# Designing around a glutamate: a minibinder for a DUF3225 domain protein

One glutamate stands out on the surface this binder aims at. It is a negative charge on a helix, ringed by small and greasy residues, so a partner has to satisfy the charge and cover its surroundings too. The target is a bacterial DUF3225 domain-containing protein, and the binder is a 93-residue minibinder.

Target sequence: MSFTIRPLLFGLLLLNCAPARAATEAHVAADIRATLMAQVEAWNTGDVAKFMEFYLKSDALRFASGGSITYGWRTTLERYQKHYPDKATMGTLAFTLHEIEVLTPDTALVFGKWELTRAQDKPWGLFTLVMKKTADGWRVASDHTSSAAKS

Starting binder: MEIEIKIPKNATLPELIKILRRVFNELHEEYKGNAEKVKEAFDEVRDEIIKEIKKANPDLSDFKIFAAIGTAKYEYLEEVAEEEIEKEKKKKQ

This is the structural model for those sequences.
Amino acid sequence: MSFTIRPLLFGLLLLNCAPARAATEAHVAADIRATLMAQVEAWNTGDVAKFMEFYLKSDALRFASGGSITYGWRTTLERYQKHYPDKATMGTLAFTLHEIEVLTPDTALVFGKWELTRAQDKPWGLFTLVMKKTADGWRVASDHTSSAAKS
Amino acid sequence: MEIEIKIPKNATLPELIKILRRVFNELHEEYKGNAEKVKEAFDEVRDEIIKEIKKANPDLSDFKIFAAIGTAKYEYLEEVAEEEIEKEKKKKQ
């Protein structure tokens, strides 16, 4: 334990909290990564409804893409079902998670890339997600996604 | 190709990830490091692997099974990407 000058007693407390905060953030990031990788596997079953289970079931859920904003879990599901009506259109999803920034024990930002592999093309884009911890685990509460190129 | 997988009863998530990583590593050797072919090959056996995990661990949720598969696949692809980055650095020497 280091001695502190005035406000260094708080500095010593921060040193003891820093290792605990870093370990907590590592566990949160690992849980979020596992959640998003499970969401990818749910998509890859060809079942949009299973994929949607990883979104927060709330009227406040926000999905924004291509200049359109969709609010609510049900309407977001319907938007996905309209754009991805069959397994050929869904393709095989992959994520690259560029950054997971833990803001609090129950809130994080994720910045990443999505990519679909399909018979005719490989569309891709970037996303920023707000993740929130619920009693049932981490869920996407806000999703802003883009498409890089038309394929 | 046939891959024999021994799934323990009462498997933990880390144990499942290790087993699935071995599957990816075996496919990696089989397809001479072609990650796209490894992904395709794994996808062909994915449903059977899920069935075998559920058979040995009937209380595991789909979420945990998907998390194990997704994590193992992601870690494999990260290793491949890191190797490609290292090769590019050596080309610039």

That glutamate is the target's E41. In the starting model, the binder's R46 (helix 2) and K73 (helix 3) both form salt bridges with it. Further along helix 3, F63 sits against the target's T35 and F54, F66 covers A38, E41, A42 and T45, and Y74 rests on R33 and M37.

Every structure and verdict below is a prediction model's view of the interface, not a laboratory result. Each step tests one or two substitutions on the incumbent, the best design so far, which at first is the starting binder.

## Step 1: I69T and Y74L

Both substitutions are on binder helix 3. I69 touches the target's E41, and Y74 lies against R33 and M37. How do they affect the predicted favourability of binding?

Result: it goes down, so the starting binder remains the incumbent. The model finds no reliable placement for the variant, leaving no new contacts to read. Both changes shrink a side chain that was in contact, which may be the trouble, but the pair cannot be separated.

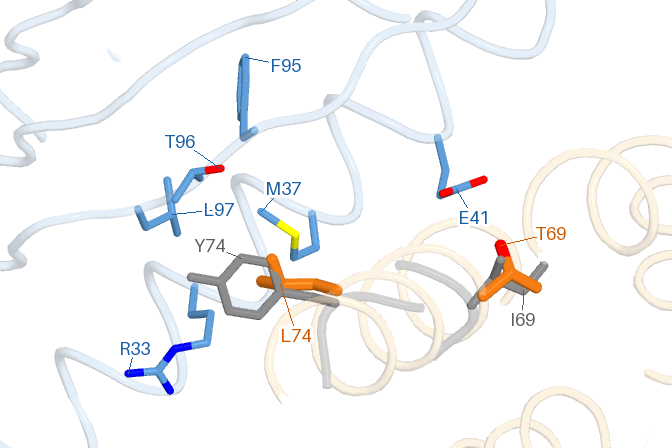
I69T and Y74L near the target's R33, M37 and E41, with the old side chains gray, the new ones orange and the target's residues blue, the variant laid onto the earlier design's pose. Each close-up shows one of several predicted models, with close polar atoms joined by dashes; the text goes by what most predictions agree on, which may be fewer bonds.

## Step 2: F63M and G70L

F63 packs against the target's T35 and F54. G70, also on helix 3, only grazes M37 and E41. Judge the double variant: does predicted binding drop?

Result: yes, it drops, and the incumbent stays. Again the pose is unreliable. Methionine gives up the aromatic ring facing F54, while leucine adds bulk where there was almost none; either could plausibly hurt.

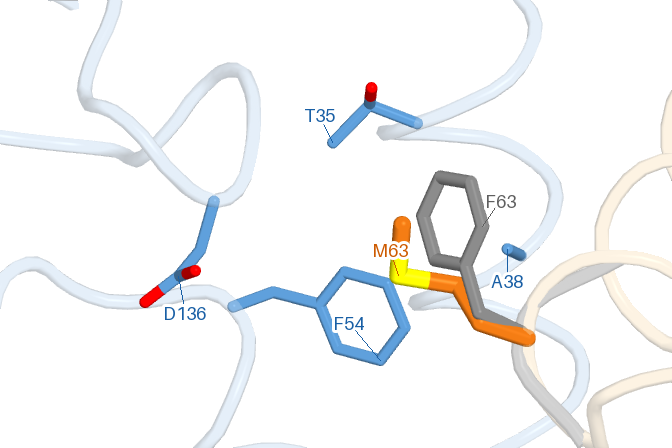
F63M beside the target's T35, A38, F54 and D136, the variant laid onto the earlier design's pose.

## Step 3: F66Y and Y74V

F66 covers the target's A38, E41, A42 and T45; Y74 covers R33 and M37. Is it correct to say that this variant is predicted to outperform the incumbent?

Result: incorrect; it is expected to underperform, and neither substitution is kept. No dependable contacts emerge. F66Y puts a polar hydroxyl on a greasy side chain and Y74V removes a ring, so there are two suspects and no way to choose.

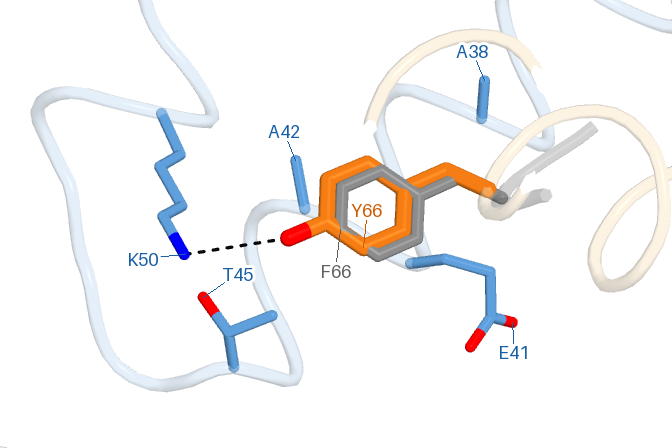
F66Y beside the target's A38, E41, A42, T45 and K50.

## Step 4: E36Q and F66I

E36, on helix 2, has no lasting contact with the target. F66 is still the broad contact around A38, E41, A42 and T45. Can we order this variant without worrying about losing binding?

Result: no, binding is predicted to drop, and the incumbent is unchanged. The model cannot place the variant firmly. Since E36 was idle, suspicion leans towards exchanging the ring at 66 for a smaller, branched side chain, though the pairing leaves that unproven.

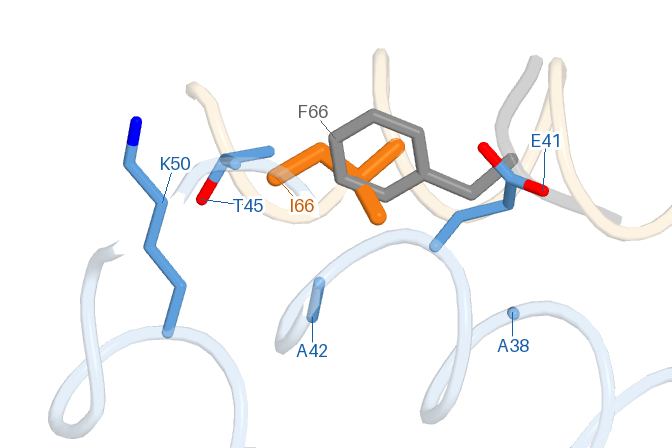
F66I beside the target's A38, E41, A42, T45 and K50.

## Step 5: F66L and Y74F

The same two contact positions change again: F66 over A38, E41, A42 and T45, and Y74 over R33 and M37. True or false: this variant is predicted to change binding very little?

Result: false; predicted binding deteriorates, and the incumbent holds. No trustworthy new contacts are available. Leucine is smaller than phenylalanine, and Y74F loses only a hydroxyl, so a modest loss at either site could contribute.

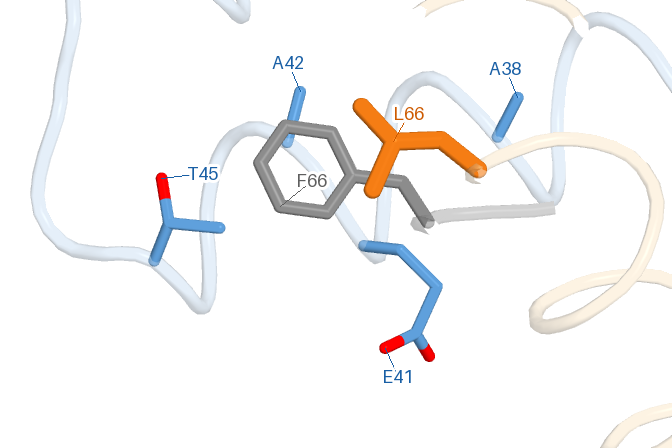
F66L beside the target's A38, E41, A42 and T45.

## Step 6: F63L and Y74F

F63 meets the target's T35 and F54, and Y74 meets R33 and M37. What does this pair do to predicted binding?

Result: it impairs it, so the starting binder is still the one to beat. The variant's pose is too uncertain to interpret. Leucine keeps the greasy character at 63 but not the aromatic ring, a possible cost that the accompanying Y74F prevents us from isolating.

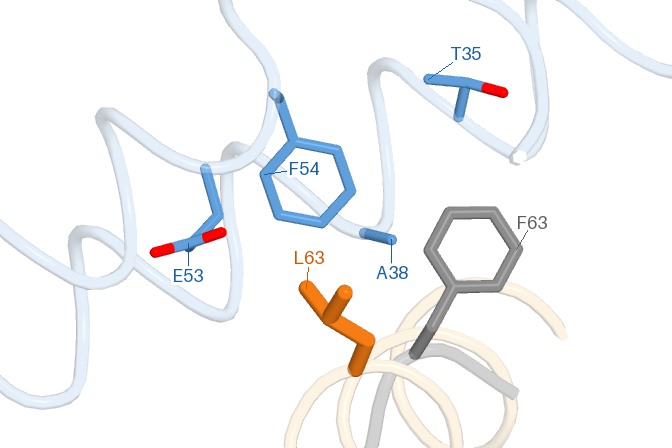
F63L beside the target's T35, A38, E53 and F54.

## Step 7: R46S and F66K

R46 does several jobs: a salt bridge with the target's E41, a side-chain H-bond to the backbone of N44, and packing on N44. F66 covers A38, E41, A42 and T45. How is the predicted favourability of binding affected?

Result: it goes down, and the incumbent survives. No confident contacts replace the old ones. Serine has no charge to offer E41, and lysine brings a charge to a greasy contact; the loss may come from either or both.

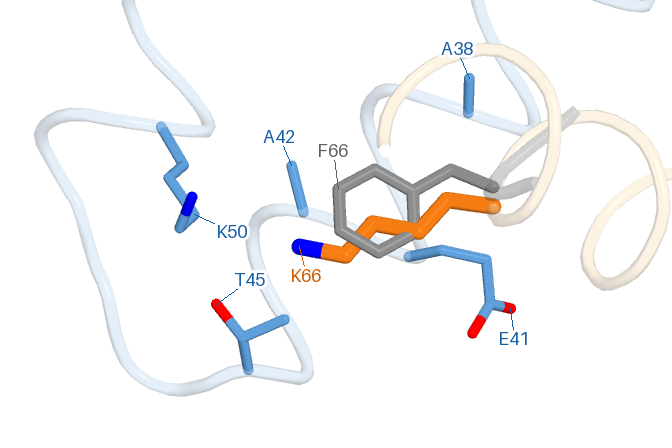
F66K beside the target's A38, E41, A42, T45 and K50, the variant laid onto the earlier design's pose.

## Step 8: D47N and L77E

Neither D47 (helix 2) nor L77 (helix 3) has a steady contact with the target. Judge the variant: does predicted binding drop?

Result: no, it climbs by a large margin, and both substitutions carry forward in a new incumbent. N47's side chain now H-bonds to the backbone of the target's T45, while E77 still touches nothing steadily. The new H-bond may help, but one contact hardly explains so large a gain, and the two changes were never separated.

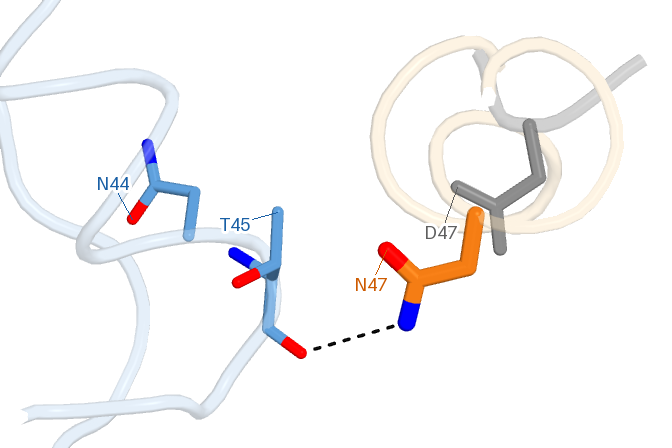
D47N beside the target's N44 and T45.

## Step 9: A67K

A67, on helix 3, merely brushes the target's A38. Is it correct to say that lysine here is predicted to outperform the incumbent?

Result: correct; it is predicted to do better, and A67K joins the incumbent. K67 forms a salt bridge with the target's D31 and packs on A34 and T35. The likely reason is opposite charge, with a longer side chain to deliver it. The gain comes even though N47's H-bond to T45 disappears from the model.

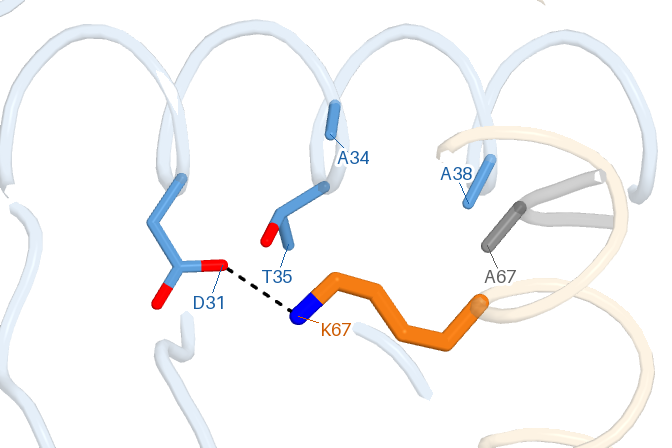
A67K beside the target's D31, A34, T35 and A38.

## Step 10: K73L

K73 packs on the target's M37 and pairs with E41. Can we order K73L without worrying about losing binding?

Result: yes, predicted binding holds about steady, though the incumbent keeps K73. L73 still packs on M37 and E41. Greasy contact seems to make up for the lost salt bridge.

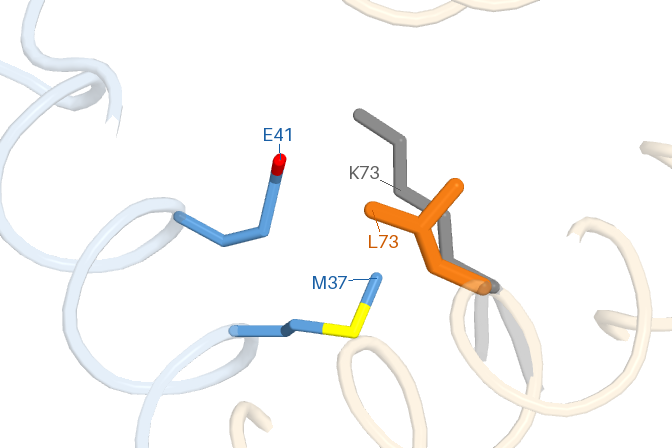
K73L beside the target's M37 and E41.

## Step 11: F66M and K73L

K73L returns, this time with F66M. F66 now reaches the target's A38, E41, A42, T45, K50 and F54. True or false: the pair is predicted to change binding very little?

Result: false; predicted binding improves, and both substitutions enter the incumbent. M66 keeps E41, A42, T45 and F54, while K39 gains a salt bridge with E41 and N47 regains its H-bond to T45. Because K73L alone was neutral, F66M probably matters most, at least alongside L73. Methionine's flexibility may suit the spot.

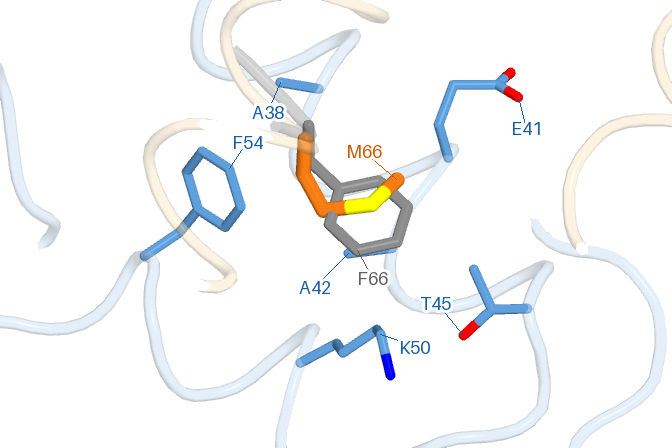
F66M beside the target's A38, E41, A42, T45, K50 and F54.

## Step 12: F63D

F63 now packs on the target's E53, F54 and R139. What does aspartate do to predicted binding here?

Result: it impairs it severely, and F63 stays. D63 only grazes F54, and K39's salt bridge with E41 is lost as well. A small, charged side chain is a poor substitute for a ring against F54.

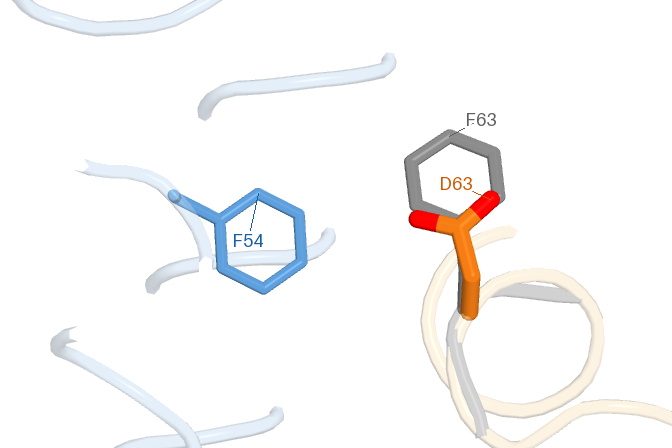
F63D beside the target's F54, with the old binder laid onto the new pose.

## Step 13: M66V

M66 packs on the target's E41, A42, T45 and F54. How does valine affect the predicted favourability of binding?

Result: it goes down sharply, and M66 stays. V66 touches A38, E41, A42 and F54 but misses T45, and K39's salt bridge with E41 goes too. Valine's shorter side chain may explain part of this; the contacts alone do not account for so large a drop.

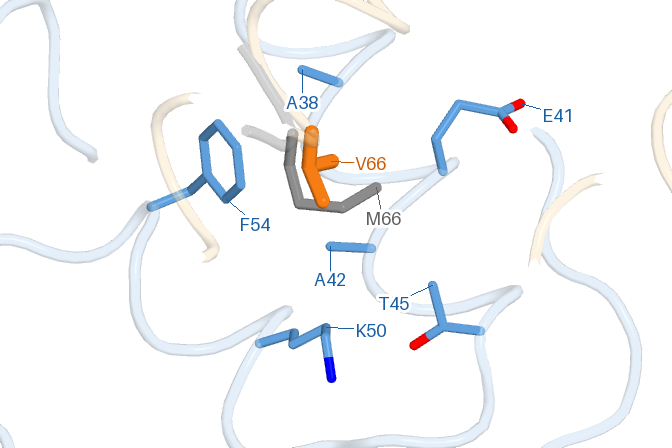
M66V beside the target's A38, E41, A42, T45, K50 and F54.

## Step 14: F63V

F63 packs on the target's E53, F54 and R139. Judge F63V: does predicted binding drop?

Result: yes, it drops, so the incumbent is unchanged. V63 keeps E53 and F54 but loses R139, and K39 again loses E41. Valine is greasy but small, which probably leaves this patch less well covered.

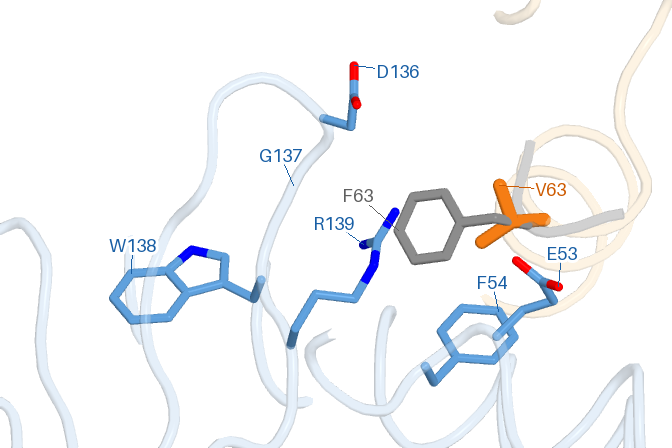
F63V beside the target's E53, F54, D136, G137, W138 and R139.

## Step 15: E77Q

E77 now packs on the target's M37. Is it correct to say that E77Q is predicted to outperform the incumbent?

Result: incorrect; performance is about on par, and E77 is retained. Q77 only brushes M37. The negative charge at 77 therefore seems to matter little in this design.

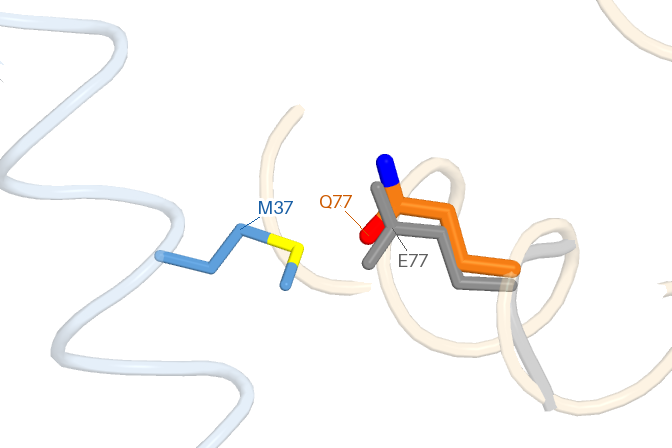
E77Q beside the target's M37.

## Step 16: K39F and R46K

K39 forms a salt bridge with the target's E41. R46 does too, while packing on E41 and N44 and H-bonding to N44's backbone. Can we order this variant without worrying?

Result: no, predicted binding drops, and both original residues stay. F39 finds no steady contact. K46 keeps the E41 salt bridge but loses N44, and N47 loses T45. Less positive charge around E41 is a plausible cause, though the two changes remain entangled.

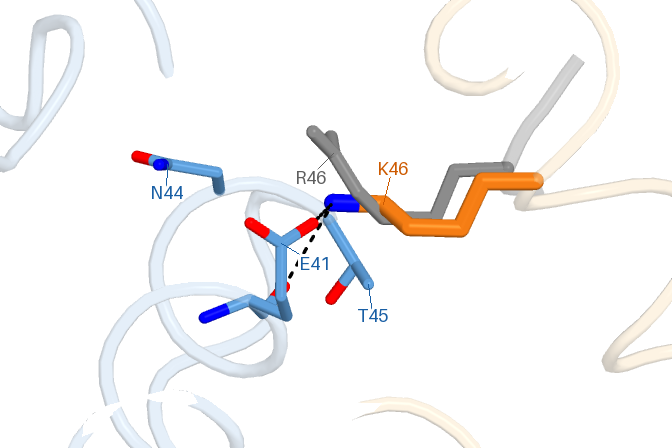
R46K beside the target's E41, N44 and T45.

## Step 17: F42M and I50H

Both residues are on binder helix 2. F42 lightly touches the target's E41, and I50 lightly touches T45 and K50. True or false: this pair is predicted to change binding very little?

Result: false; predicted binding deteriorates badly, and the incumbent stands. The model gives no reliable pose, and such light contacts do not explain so large a loss.

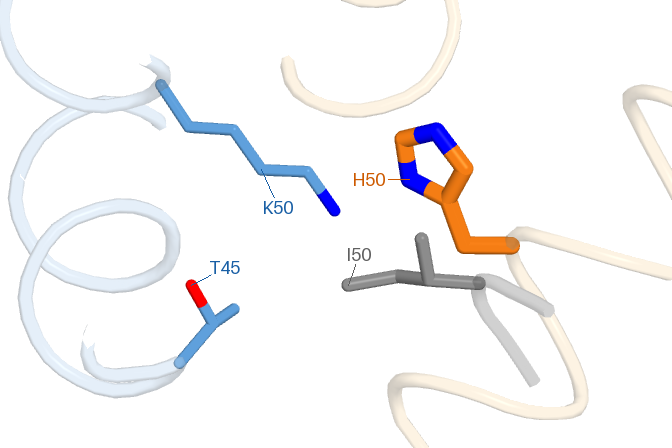
I50H beside the target's T45 and K50.

## The final design

The overall best is the design from step 11, carrying D47N, F66M, A67K, K73L and L77E. It is predicted to bind far better than the starting binder.

Final binder: MEIEIKIPKNATLPELIKILRRVFNELHEEYKGNAEKVKEAFDEVRNEIIKEIKKANPDLSDFKIMKAIGTALYEYEEEVAEEEIEKEKKKKQ

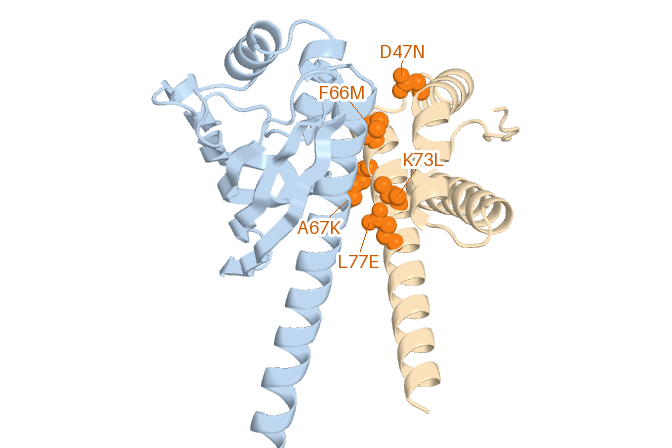
The whole final complex, with the target pale blue, the binder pale orange and the side chains that differ from the start shown as orange spheres.

## What this target wants from a binder

The predictions favor positive charge around the target's E41. R46 is the best-supported choice, with K39 helping, although both were tested only in pairs. Position 73 is more forgiving, since lysine and leucine score alike there.

Position 63 wants phenylalanine against F54. Aspartate and valine each lose on their own, and methionine and leucine lose in pairs. Position 66 favors methionine in the final setting: valine is clearly worse, while tyrosine, isoleucine, leucine and lysine failed only alongside other changes, in the starting binder.

Position 67 wants a lysine to meet D31. Asparagine at 47 can H-bond to T45's backbone, but its share of the gain in step 8 is unknown. Keeping Y74 is prudent, since every variant replacing it did worse, always with a second change. At 77, glutamate and glutamine are interchangeable.

What to avoid, then, is shrinking or charging position 63, putting valine at 66, or stripping positive charge from around E41.